# Substitutions in an antibody Fv against holo-[acyl-carrier-protein] synthase

The target was holo-[acyl-carrier-protein] synthase from Gemella.

Target sequence: MIYGIGCDIVDIHRFEKYVDDKKRLEKLYTENELNEFYKITNHRRKMEFLAGRFAVKEATSKALGVGISKDFSFHDVEVKKDYRGKPYIEYKDFITHLTISHTDTTVVAFVILEKGDTNNDY

Starting Fv, numbered sequentially along each chain: VH: QVQLVQSGAEVKKPGASVKVSCKASGYGFLVSNIHWVRQAPGQGLEWMGRIDTLIDSQKYAPRLQDRVTMTRDTSTSTVYMELSSLRSEDTAVYYCARQMGNTPDYWGQGTTVTVSS VL: DVVMTQSPLSLPVTLGQPASISCKSSQSLVNKRGMIRLNWFQQRPGQSPRRLIYEASTRSSGVPDRFSGSGSGTDFTLKISRVEAEDVGVYYCMQSLRYPLTFGQGTRLEIK

Modelled complex:
């Protein structure tokens, strides 16, 4: 059963001012996400990374049907990579699906949350 | 900022019920599951169950499922755990804990429940 | 149920020396995505538990880097590279792969 679907579109250039703003990054991204981010040396790839993870977090909020505020924060969702380098999220007992695509200027993320047997390992 | 504030200590007789509250603040109440874990005096941790505060669904430890009930009140951002048919073995500190990712990360202060005749 | 077994149950350590705690599970803790559902908690005397490590090796925010976790499958280790006085307490491993969630027995770390 699909519980919800979310999509978000983000302008990559929006993140140019955030790349060196440690305080702002710590507000929006988890420590583990930032550890991965700090390994990136190319400036454009840094902006793509930030925009992509931001888009996933926004799309997840939309799939849940909750607003960003005290009810949902960007730290409530952590974007991870599997052994193949593919991004994914894990959230509660949902079966999660996500994809990220980008152009030179824009990132889009899609998130689908499914209600399965209510255990994320089935 | 994240706070889970539990109700005060309780003394109960065998056969009674106890209802412990856990008020959440500093994060989105509906976003995270709440777990209940208990610890008998001098003993380890025992998971009792969890409630999904968004969809109002529960998973209970099989050992306790006949006696435990977890509920939530979204208007007050509060979760309740009720344990019925109390026994002396139920004497413990009861913790609520917020789930981050797939595990509890932030725990309430604990509520001591003493069951004695 | 997944049974979690810790050793040692009591661990006296000299300040500044390393400590190592073993945790074994009765079944593999690897999920369908290859992630390891083993977690470590610290409970200082008179306090609520706090999460130290999740996914076997990832430190929670604010946890000093002298704490490290390792292992895969069924065998896991928590290490403290240099024990400090504030590290006194009981350490629990916990599996989060299958309900019911289950803890190890706990390892009491003390300064000798």
């Amino acid at each position: 059963m699909i519980y919800g679907i979310g999509c978000d579109i983000v302008d990559i250039h929006r993140f140019e001012k955030y790349v060196d703003d440690k305080k702002r990054l710590e507000k929006l991204y988890t420590e583990n996400e930032l550890n991965e981010f700090y390994k990136i040396t190319n400036h454009r790839r840094k902006m793509e990374f930030l925009a992509g993870r931001f888009a996933v977090k926004e799309a997840t909020s939309k799939a849940l049907g909750v607003g960003i505020s005290k009810d949902f924060s960007f730290h409530d969702v952590e974007v991870k990579k599997d052994y193949r380098g593919k991004p994914y999220i894990e959230y509660k007992d949902f079966i999660t699906h996500l994809t990220i695509s980008h152009t030179d200027t824009t990132v889009v993320a899609f998130v689908i949350l499914e209600k399965g047997d209510t255990n994320n390992d089935y | 900022q994240v706070q889970l504030v539990q109700s005060g200590a309780e003394v109960k007789k065998p056969g009674a019920s106890v209802k412990v509250s856990c008020k959440a603040s500093g994060y989105g109440f509906l976003v995270s599951n709440i777990h209940w874990v208990r610890q008998a005096p001098g003993q380890g941790l025992e998971w009792m169950g969890r409630i999904d505060t968004l969809i109002d669904s529960q998973k209970y430890a099989p050992r306790l499922q006949d006696r435990v009930t977890m509920t939530r009140d979204t208007s007050t951002s509060t979760v309740y755990m009720e344990l019925s048919s109390l026994r002396s073995e139920d004497t413990a500190v009861y913790y609520c804990a917020r789930q981050m990712g797939n595990t509890p990360d932030y725990w309430g202060q604990g509520t001591t429940v003493t069951v004695s005749s | 149920d997944v049974v979690m077994t810790q050793s040692p149950l009591s661990l006296p350590v000299t300040l500044g020396q390393p400590a190592s705690i073993s945790c074994k599970s009765s079944q593999s803790l690897v999920n369908k995505r290859g992630m390891i559902r083993l977690n470590w908690f610290q409970q200082r005397p008179g306090q609520s538990p706090r999460r130290l490590i999740y996914e076997a090796s990832t430190r929670s925010s604010g946890v000093p880097d002298r704490f490290s976790g390792s292992g895969s499958g069924t065998d896991f280790t928590l290490k403290i590279s240099r024990v400090e006085a504030e590290d006194v307490g009981v350490y629990y491993c916990m599996q989060s792969l299958r309900y019911p969630l289950t803890f190890g027995q706990g390892t009491r770390l003390e300064i000798k």

Nothing here was measured experimentally; all structures and binding effects are computational predictions.

## Heavy Asp52 to Tyr and heavy Gly101 to Ile

Changing heavy Asp52 to Tyr and heavy Gly101 to Ile was predicted to be damaging relative to the starting baseline. Asp52, in CDR-H2, had formed a salt bridge with target Lys92, which Gly101 in CDR-H3 only grazed. The design could not be placed reliably, so lost charge pairing and crowding remained only possible explanations.

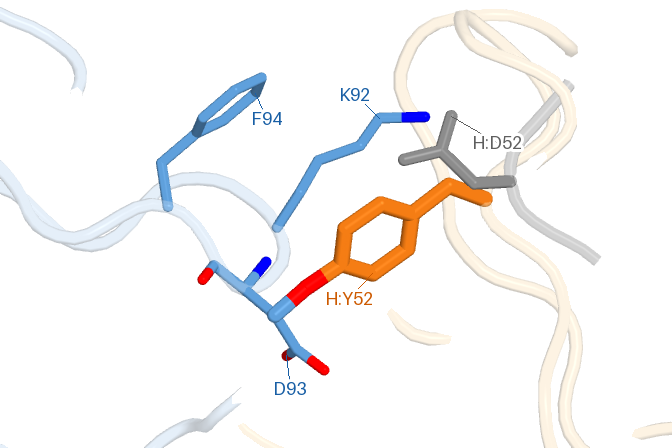
Heavy Asp52 to Tyr, with the old side chain gray, the new one orange, and target Lys92, Asp93 and Phe94 blue. Dashes in these pictures mark polar contacts in a single prediction; the description keeps to bonds found in a majority of the models.

## Heavy Gly28 to Thr and heavy Val31 to Phe

In CDR-H1, heavy Gly28 to Thr and Val31 to Phe were predicted to be tolerated, with no clear gain, and were not kept. Where glycine had made little contact, Thr28 hydrogen bonded to the backbone of target Asp71 and Phe72. Phe31 still touched target Phe72 but traded packing against Asp76 and Tyr91 for the hydrophobic Leu64 and Val66. The contacts did not explain the lack of benefit.

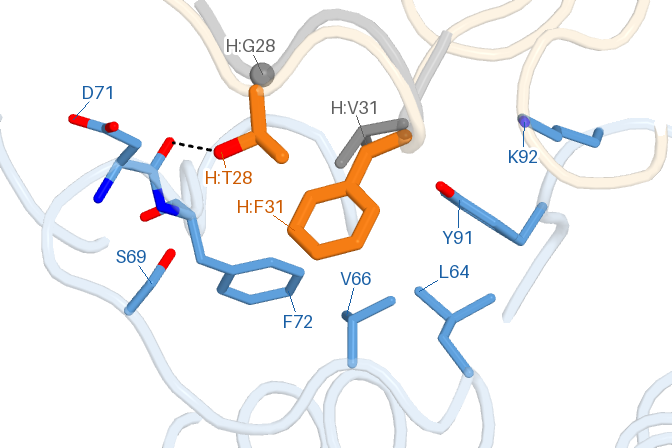
Heavy Val31 to Phe and Gly28 to Thr near target Leu64, Val66, Asp71 and Phe72.

## Heavy Arg50 to Tyr and light Arg33 to Val

The design with heavy Arg50 to Tyr and light Arg33 to Val was inferior by the score. Heavy Arg50 had paired with target Asp93, while light Arg33, in CDR-L1, had hydrogen bonded to the backbone of target Thr96. No dependable binding mode emerged, but removing positive charges beside an acidic surface may have hurt.

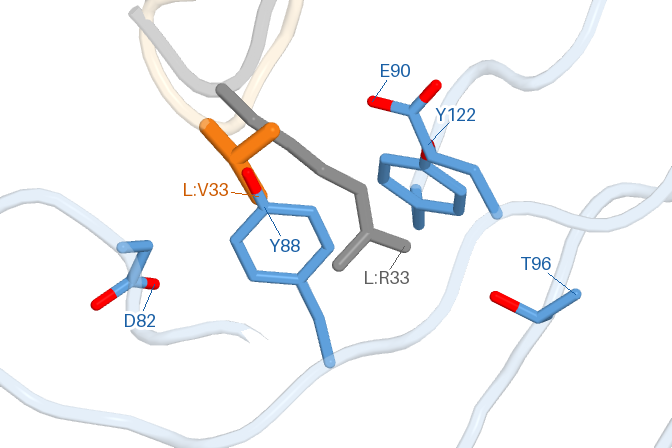
Light Arg33 to Val with target Asp82, Tyr88, Glu90 and Thr96.

## Light Arg98 to Lys and light Tyr99 to Lys

Light Arg98 to Lys and Tyr99 to Lys, both in CDR-L3, were predicted to be strongly advantageous, and this design became the baseline. Position 98 stayed peripheral. Tyr99 had contacted target Asp93 and Asn119, whereas Lys99 lay against Tyr122, the target's last residue.

The Fv also shifted: heavy His35 met target Tyr122, heavy Asn33 hydrogen bonded to target Lys92, and heavy Leu54 reached target Ile68. The benefit may have come from this wider reseating, and neither lysine could be credited alone.

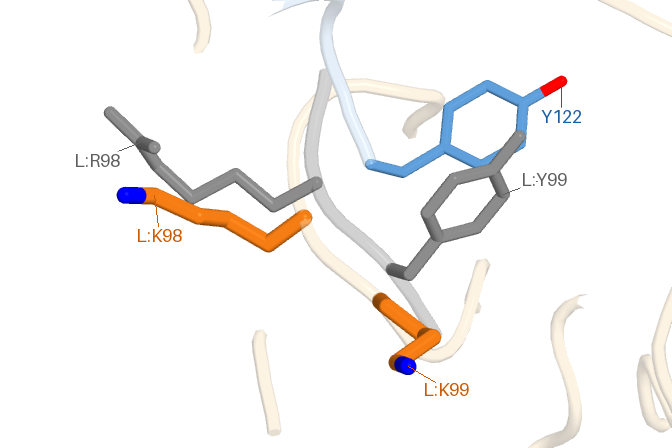
Light Tyr99 to Lys and Arg98 to Lys beside target Tyr122, with the old binder laid onto the new pose.

## Heavy Asp52 to Gln and light Leu97 to Lys

Heavy Asp52 to Gln with light Leu97 to Lys was far inferior to the new baseline by the score. Neutral Gln52 still touched target Asp93 but gave up the salt bridge to target Lys92. Lys97 stayed against target Asp121 without leucine's backbone hydrogen bond to target Tyr122. Heavy Val31 lost contacts too, suggesting that the disturbance spread.

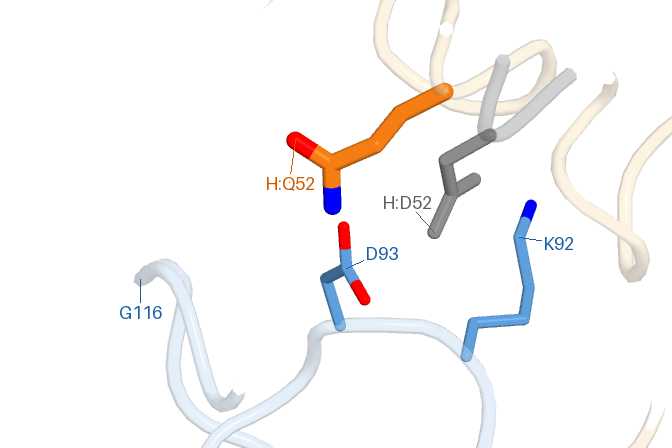
Heavy Asp52 to Gln near target Lys92, Asp93 and Gly116.

## Heavy Gly28 to Asn and heavy Thr53 to Trp

Together, heavy Gly28 to Asn and Thr53 to Trp were predicted to be severely damaging. Asn28, like glycine, only skimmed the target, and Trp53 found no stable partner where threonine had brushed target Lys92. Heavy Leu30 lost its backbone hydrogen bond to that lysine, and heavy Leu54 left target Tyr3. The bulky indole may have displaced its neighbors.

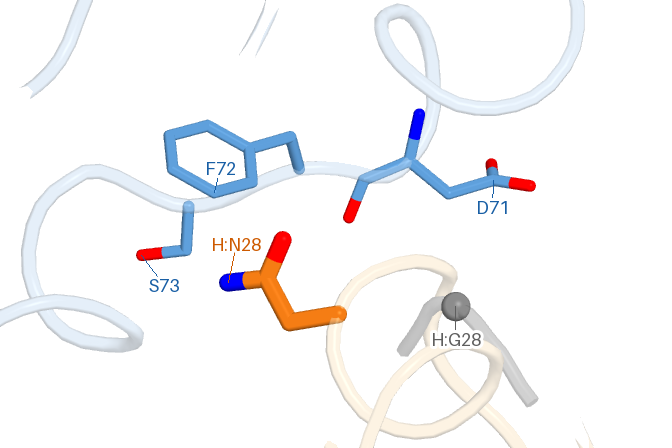
Heavy Gly28 to Asn alongside target Asp71, Phe72 and Ser73.

## Heavy Asn102 to Phe and light Arg33 to Met

Substituting heavy Asn102 to Phe and light Arg33 to Met gave a design much inferior by the score. Asn102, in CDR-H3, had made a backbone hydrogen bond with target Tyr122, and Arg33 had rested on target Asp82 and Tyr88. Hydrophobic replacements may have suited these polar surroundings poorly, though the modelled complex was too uncertain to tell.

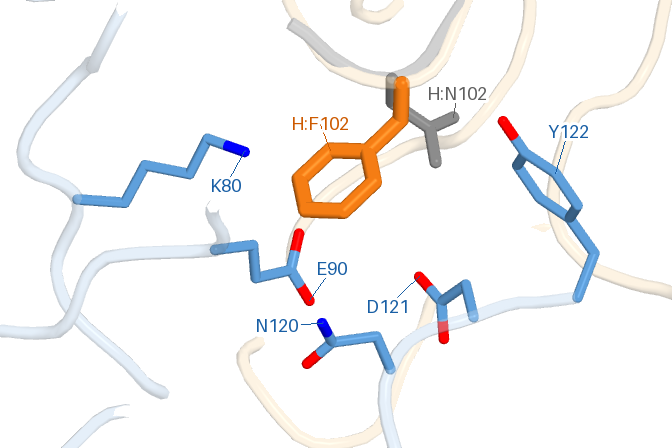
Heavy Asn102 to Phe, laid onto the earlier design's pose, with target Lys80, Glu90, Asp121 and Tyr122.

## Heavy Leu54 to Arg and heavy Lys59 to Arg

The CDR-H2 pair of heavy Leu54 to Arg and Lys59 to Arg was predicted to be highly damaging. Leu54 had nestled among target Tyr3, Ile68, Lys92 and Phe94, while Lys59 had held target Tyr122. The arginines could not be located with confidence. A positive charge plausibly fitted badly in a largely hydrophobic patch bordered by a lysine.

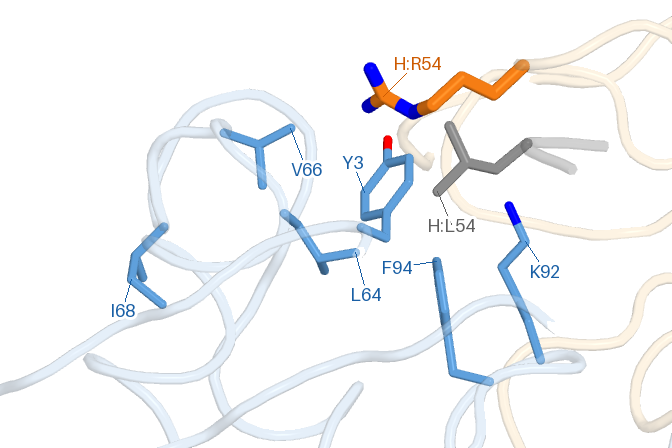
Heavy Leu54 to Arg among target Tyr3, Ile68, Lys92 and Phe94.

## Heavy Val31 to Phe and heavy Ile55 to Leu

Heavy Val31 to Phe with heavy Ile55 to Leu was superior by the score, and both were carried forward. Phe31 reached target Leu64 and Val66 and kept Asp71 and Phe72, while giving up Asp76 and Tyr91. Leu55 covered target Asp93 and Phe94 as isoleucine had. Nearby, heavy Thr53 gained a hydrogen bond to target Lys92, although heavy Leu54 lost much of its packing.

An aromatic ring seemed well matched to this hydrophobic patch. However, Phe31 had brought no net gain alongside heavy Thr28, so the partner substitution or the shifted pose probably mattered.

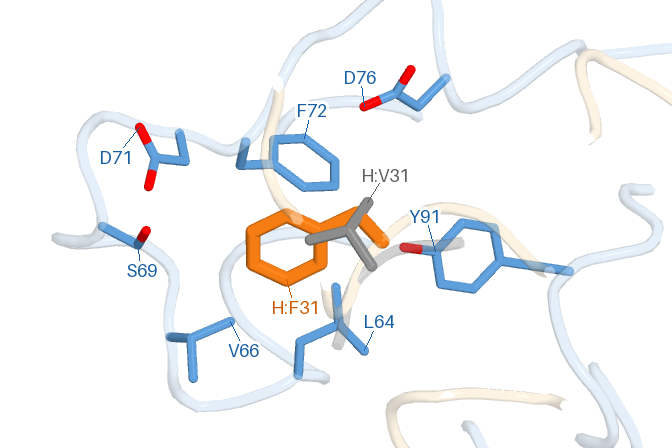
Heavy Val31 to Phe with target Leu64, Val66, Asp71 and Phe72.

## Heavy Ser57 to Asn and light Ser61 to Gly

Heavy Ser57 to Asn and light Ser61 to Gly were predicted to be tolerated, about level with the baseline, which stayed in place. In CDR-H2, Asn57 preserved serine's hydrogen bond to target Asp93. In CDR-L2, Gly61 kept a backbone hydrogen bond to target Glu31, which apparently did not need the serine side chain.

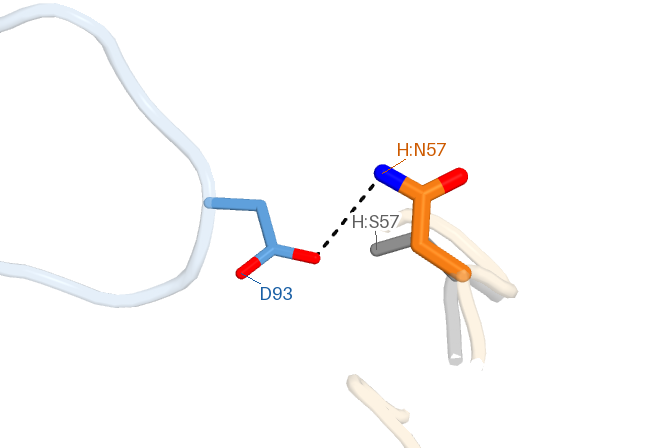
Heavy Ser57 to Asn next to target Asp93.

## Heavy Lys59 to Asn and light Arg33 to Glu

By the score, heavy Lys59 to Asn with light Arg33 to Glu was far inferior. The shorter Asn59 lost lysine's hold on target Tyr122, and heavy Asn102 and light Asn31 also lost hydrogen bonds to the target's tail. Glu33 kept arginine's packing and added a backbone hydrogen bond with target Tyr83, but brought negative charge near target Glu90. Either repulsion or the loosened tail could have been responsible.

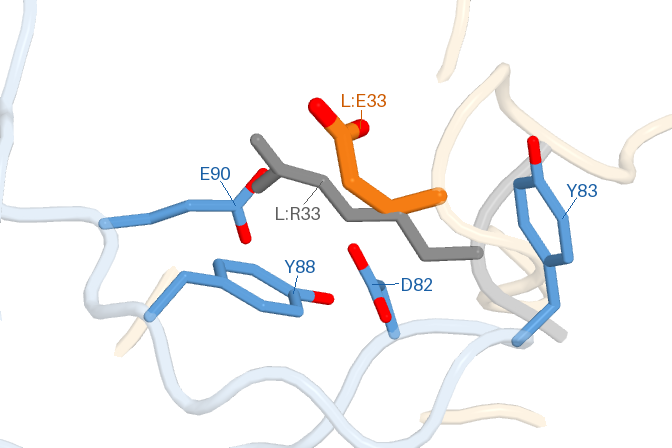
Light Arg33 to Glu near target Asp82, Tyr83, Tyr88 and Glu90.

## Heavy Gly28 to Lys and light Leu97 to Lys

Combining heavy Gly28 to Lys with light Leu97 to Lys was predicted to be very damaging. Lys28 made fuller contact with target Asp71 than glycine had. Lys97 retained the backbone hydrogen bond to target Tyr122 but no longer lay against target Asp121, and light Ser96 slipped off Tyr122. Both designs containing Lys97 thus lost contact with parts of the tail, hinting that leucine fitted better.

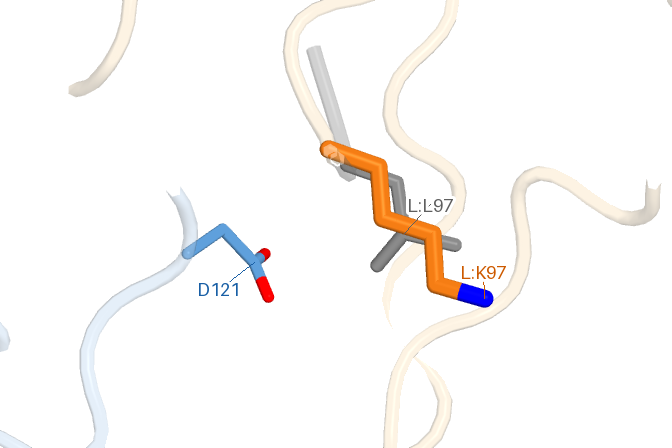
Light Leu97 to Lys beside target Asp121.

## Heavy Leu54 to Phe and light Arg33 to Phe

With heavy Leu54 to Phe and light Arg33 to Phe, the design was inferior by the score. Phe54 extended from target Phe94 to Tyr3 and Leu64, and Phe33 took over arginine's contacts with target Asp82 and Tyr88. Meanwhile, heavy Thr53 lost its bond to target Lys92, and light Tyr54 its packing against target Glu31. The extra hydrophobic contact apparently failed to offset these losses or the missing charge.

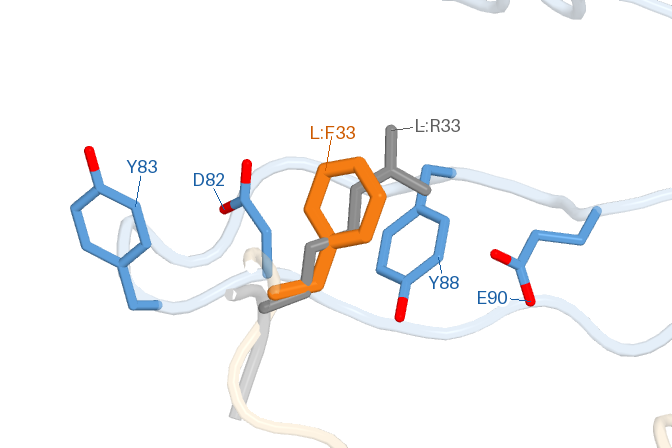
Light Arg33 to Phe with target Asp82, Tyr83, Tyr88 and Glu90.

## Heavy Met100 to Arg and light Lys98 to Ile

Heavy Met100 to Arg and light Lys98 to Ile were predicted to be tolerated but essentially neutral, and were not adopted. Arg100, in CDR-H3, stayed against target His75 and added a salt bridge to target Asp76. Ile98, like lysine, scarcely reached target Tyr122. Losing the hydrogen bond between heavy Thr53 and target Lys92 may have cancelled any gain.

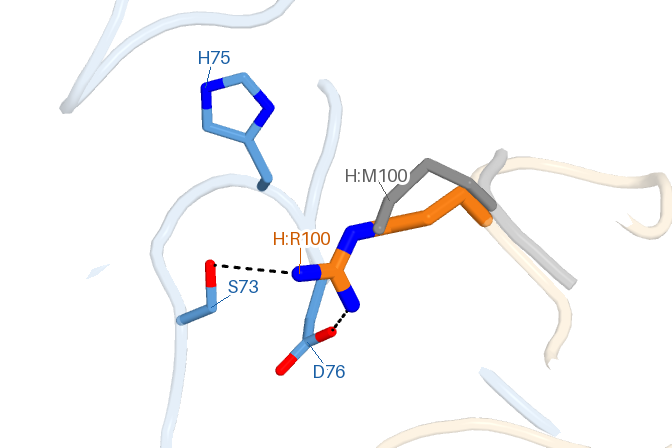
Heavy Met100 to Arg near target Ser73, His75 and Asp76.

## Heavy Phe31 to Trp and heavy Ser32 to Trp

Changing heavy Phe31 to Trp and Ser32 to Trp was predicted to be strongly damaging. Trp31 occupied the same hydrophobic patch but lost target Asp71. Trp32 made a backbone hydrogen bond to target Lys92, which serine had hardly touched. Contacts also disappeared at heavy Thr53, light Met35 and light Tyr54, so the adjacent large rings may have strained the overall fit.

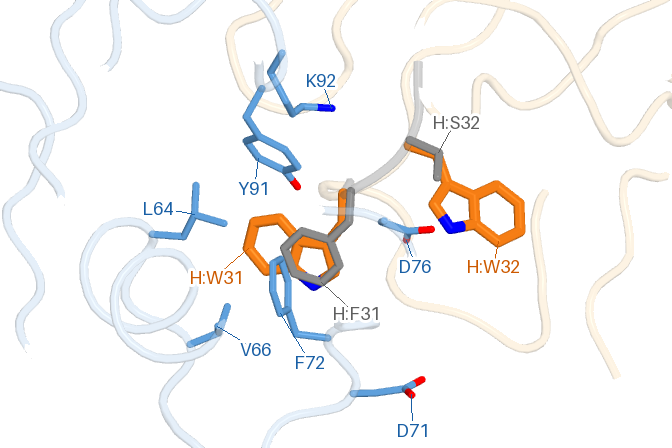
Heavy Phe31 to Trp and Ser32 to Trp with target Leu64, Val66, Phe72 and Lys92.

## Heavy Tyr27 to Thr and light Leu101 to Phe

Heavy Tyr27 to Thr plus light Leu101 to Phe was inferior by the score. In CDR-H1, Thr27 reached target Asp71, whereas tyrosine had made no lasting contact. In CDR-L3, Phe101 lost leucine's packing against target Tyr122. The Fv moved, and heavy His35 left that tyrosine as well, suggesting that its pocket had been disrupted.

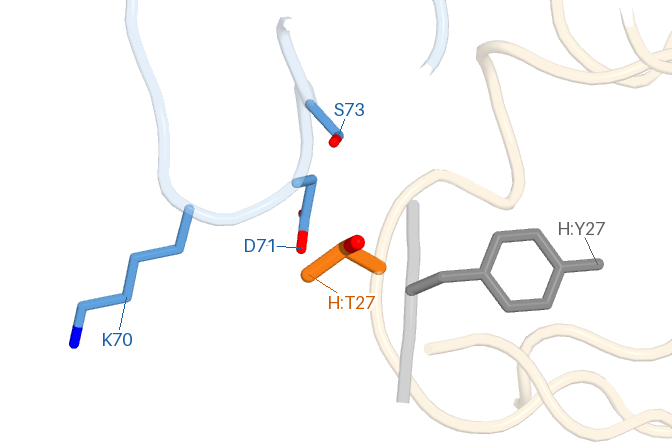
Heavy Tyr27 to Thr beside target Lys70, Asp71 and Ser73.

## The resulting Fv and what the target wants

The best design carried heavy Val31 to Phe, heavy Ile55 to Leu, light Arg98 to Lys and light Tyr99 to Lys. It was far superior to the start by the score, and its interface was predicted with moderate confidence.

Final sequence: VH: QVQLVQSGAEVKKPGASVKVSCKASGYGFLFSNIHWVRQAPGQGLEWMGRIDTLLDSQKYAPRLQDRVTMTRDTSTSTVYMELSSLRSEDTAVYYCARQMGNTPDYWGQGTTVTVSS VL: DVVMTQSPLSLPVTLGQPASISCKSSQSLVNKRGMIRLNWFQQRPGQSPRRLIYEASTRSSGVPDRFSGSGSGTDFTLKISRVEAEDVGVYYCMQSLKKPLTFGQGTRLEIK

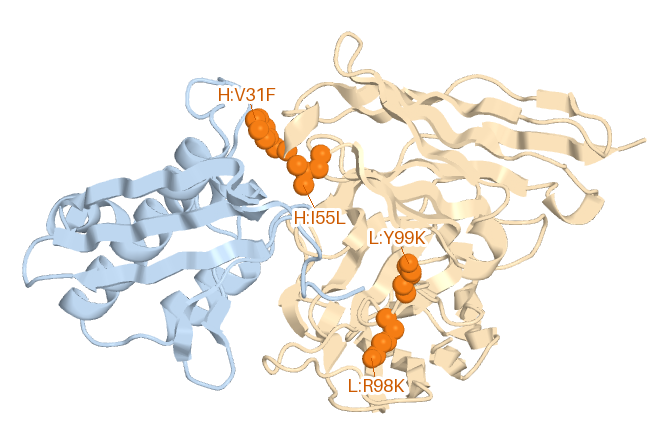
The whole final complex, with the target pale blue, the binder pale orange, and side chains that differ from the start as orange spheres.

Because substitutions came in pairs, preferences at single positions were inferences. Around target Lys92 and Asp93, the predictions favored complementary charges, an acid at heavy 52 and arginine at heavy 50, supported by hydrogen bonds from heavy Asn33, Thr53 and either Ser or Asn at 57.

They also favored enclosing target Tyr122 with heavy His35, Lys59 and Asn102 and light Ser96, Leu97 and Leu101. That arrangement appeared with lysines at light 98 and 99, although position 98 later accepted isoleucine.

Moderately sized hydrophobic groups suited the remaining patches: phenylalanine at heavy 31 against target Leu64, Val66 and Phe72, and leucines at heavy 54 and 55 against target Phe94. Arginine was preferred at light 33, near target Asp82 and Tyr88, since every design replacing it fell behind.

The predictions argued against removing those charge pairs, adding tryptophans at heavy 31, 32 or 53, putting positive charge at heavy 54 or light 97, and gaining peripheral contacts at the expense of the grip on target Lys92 and Tyr122.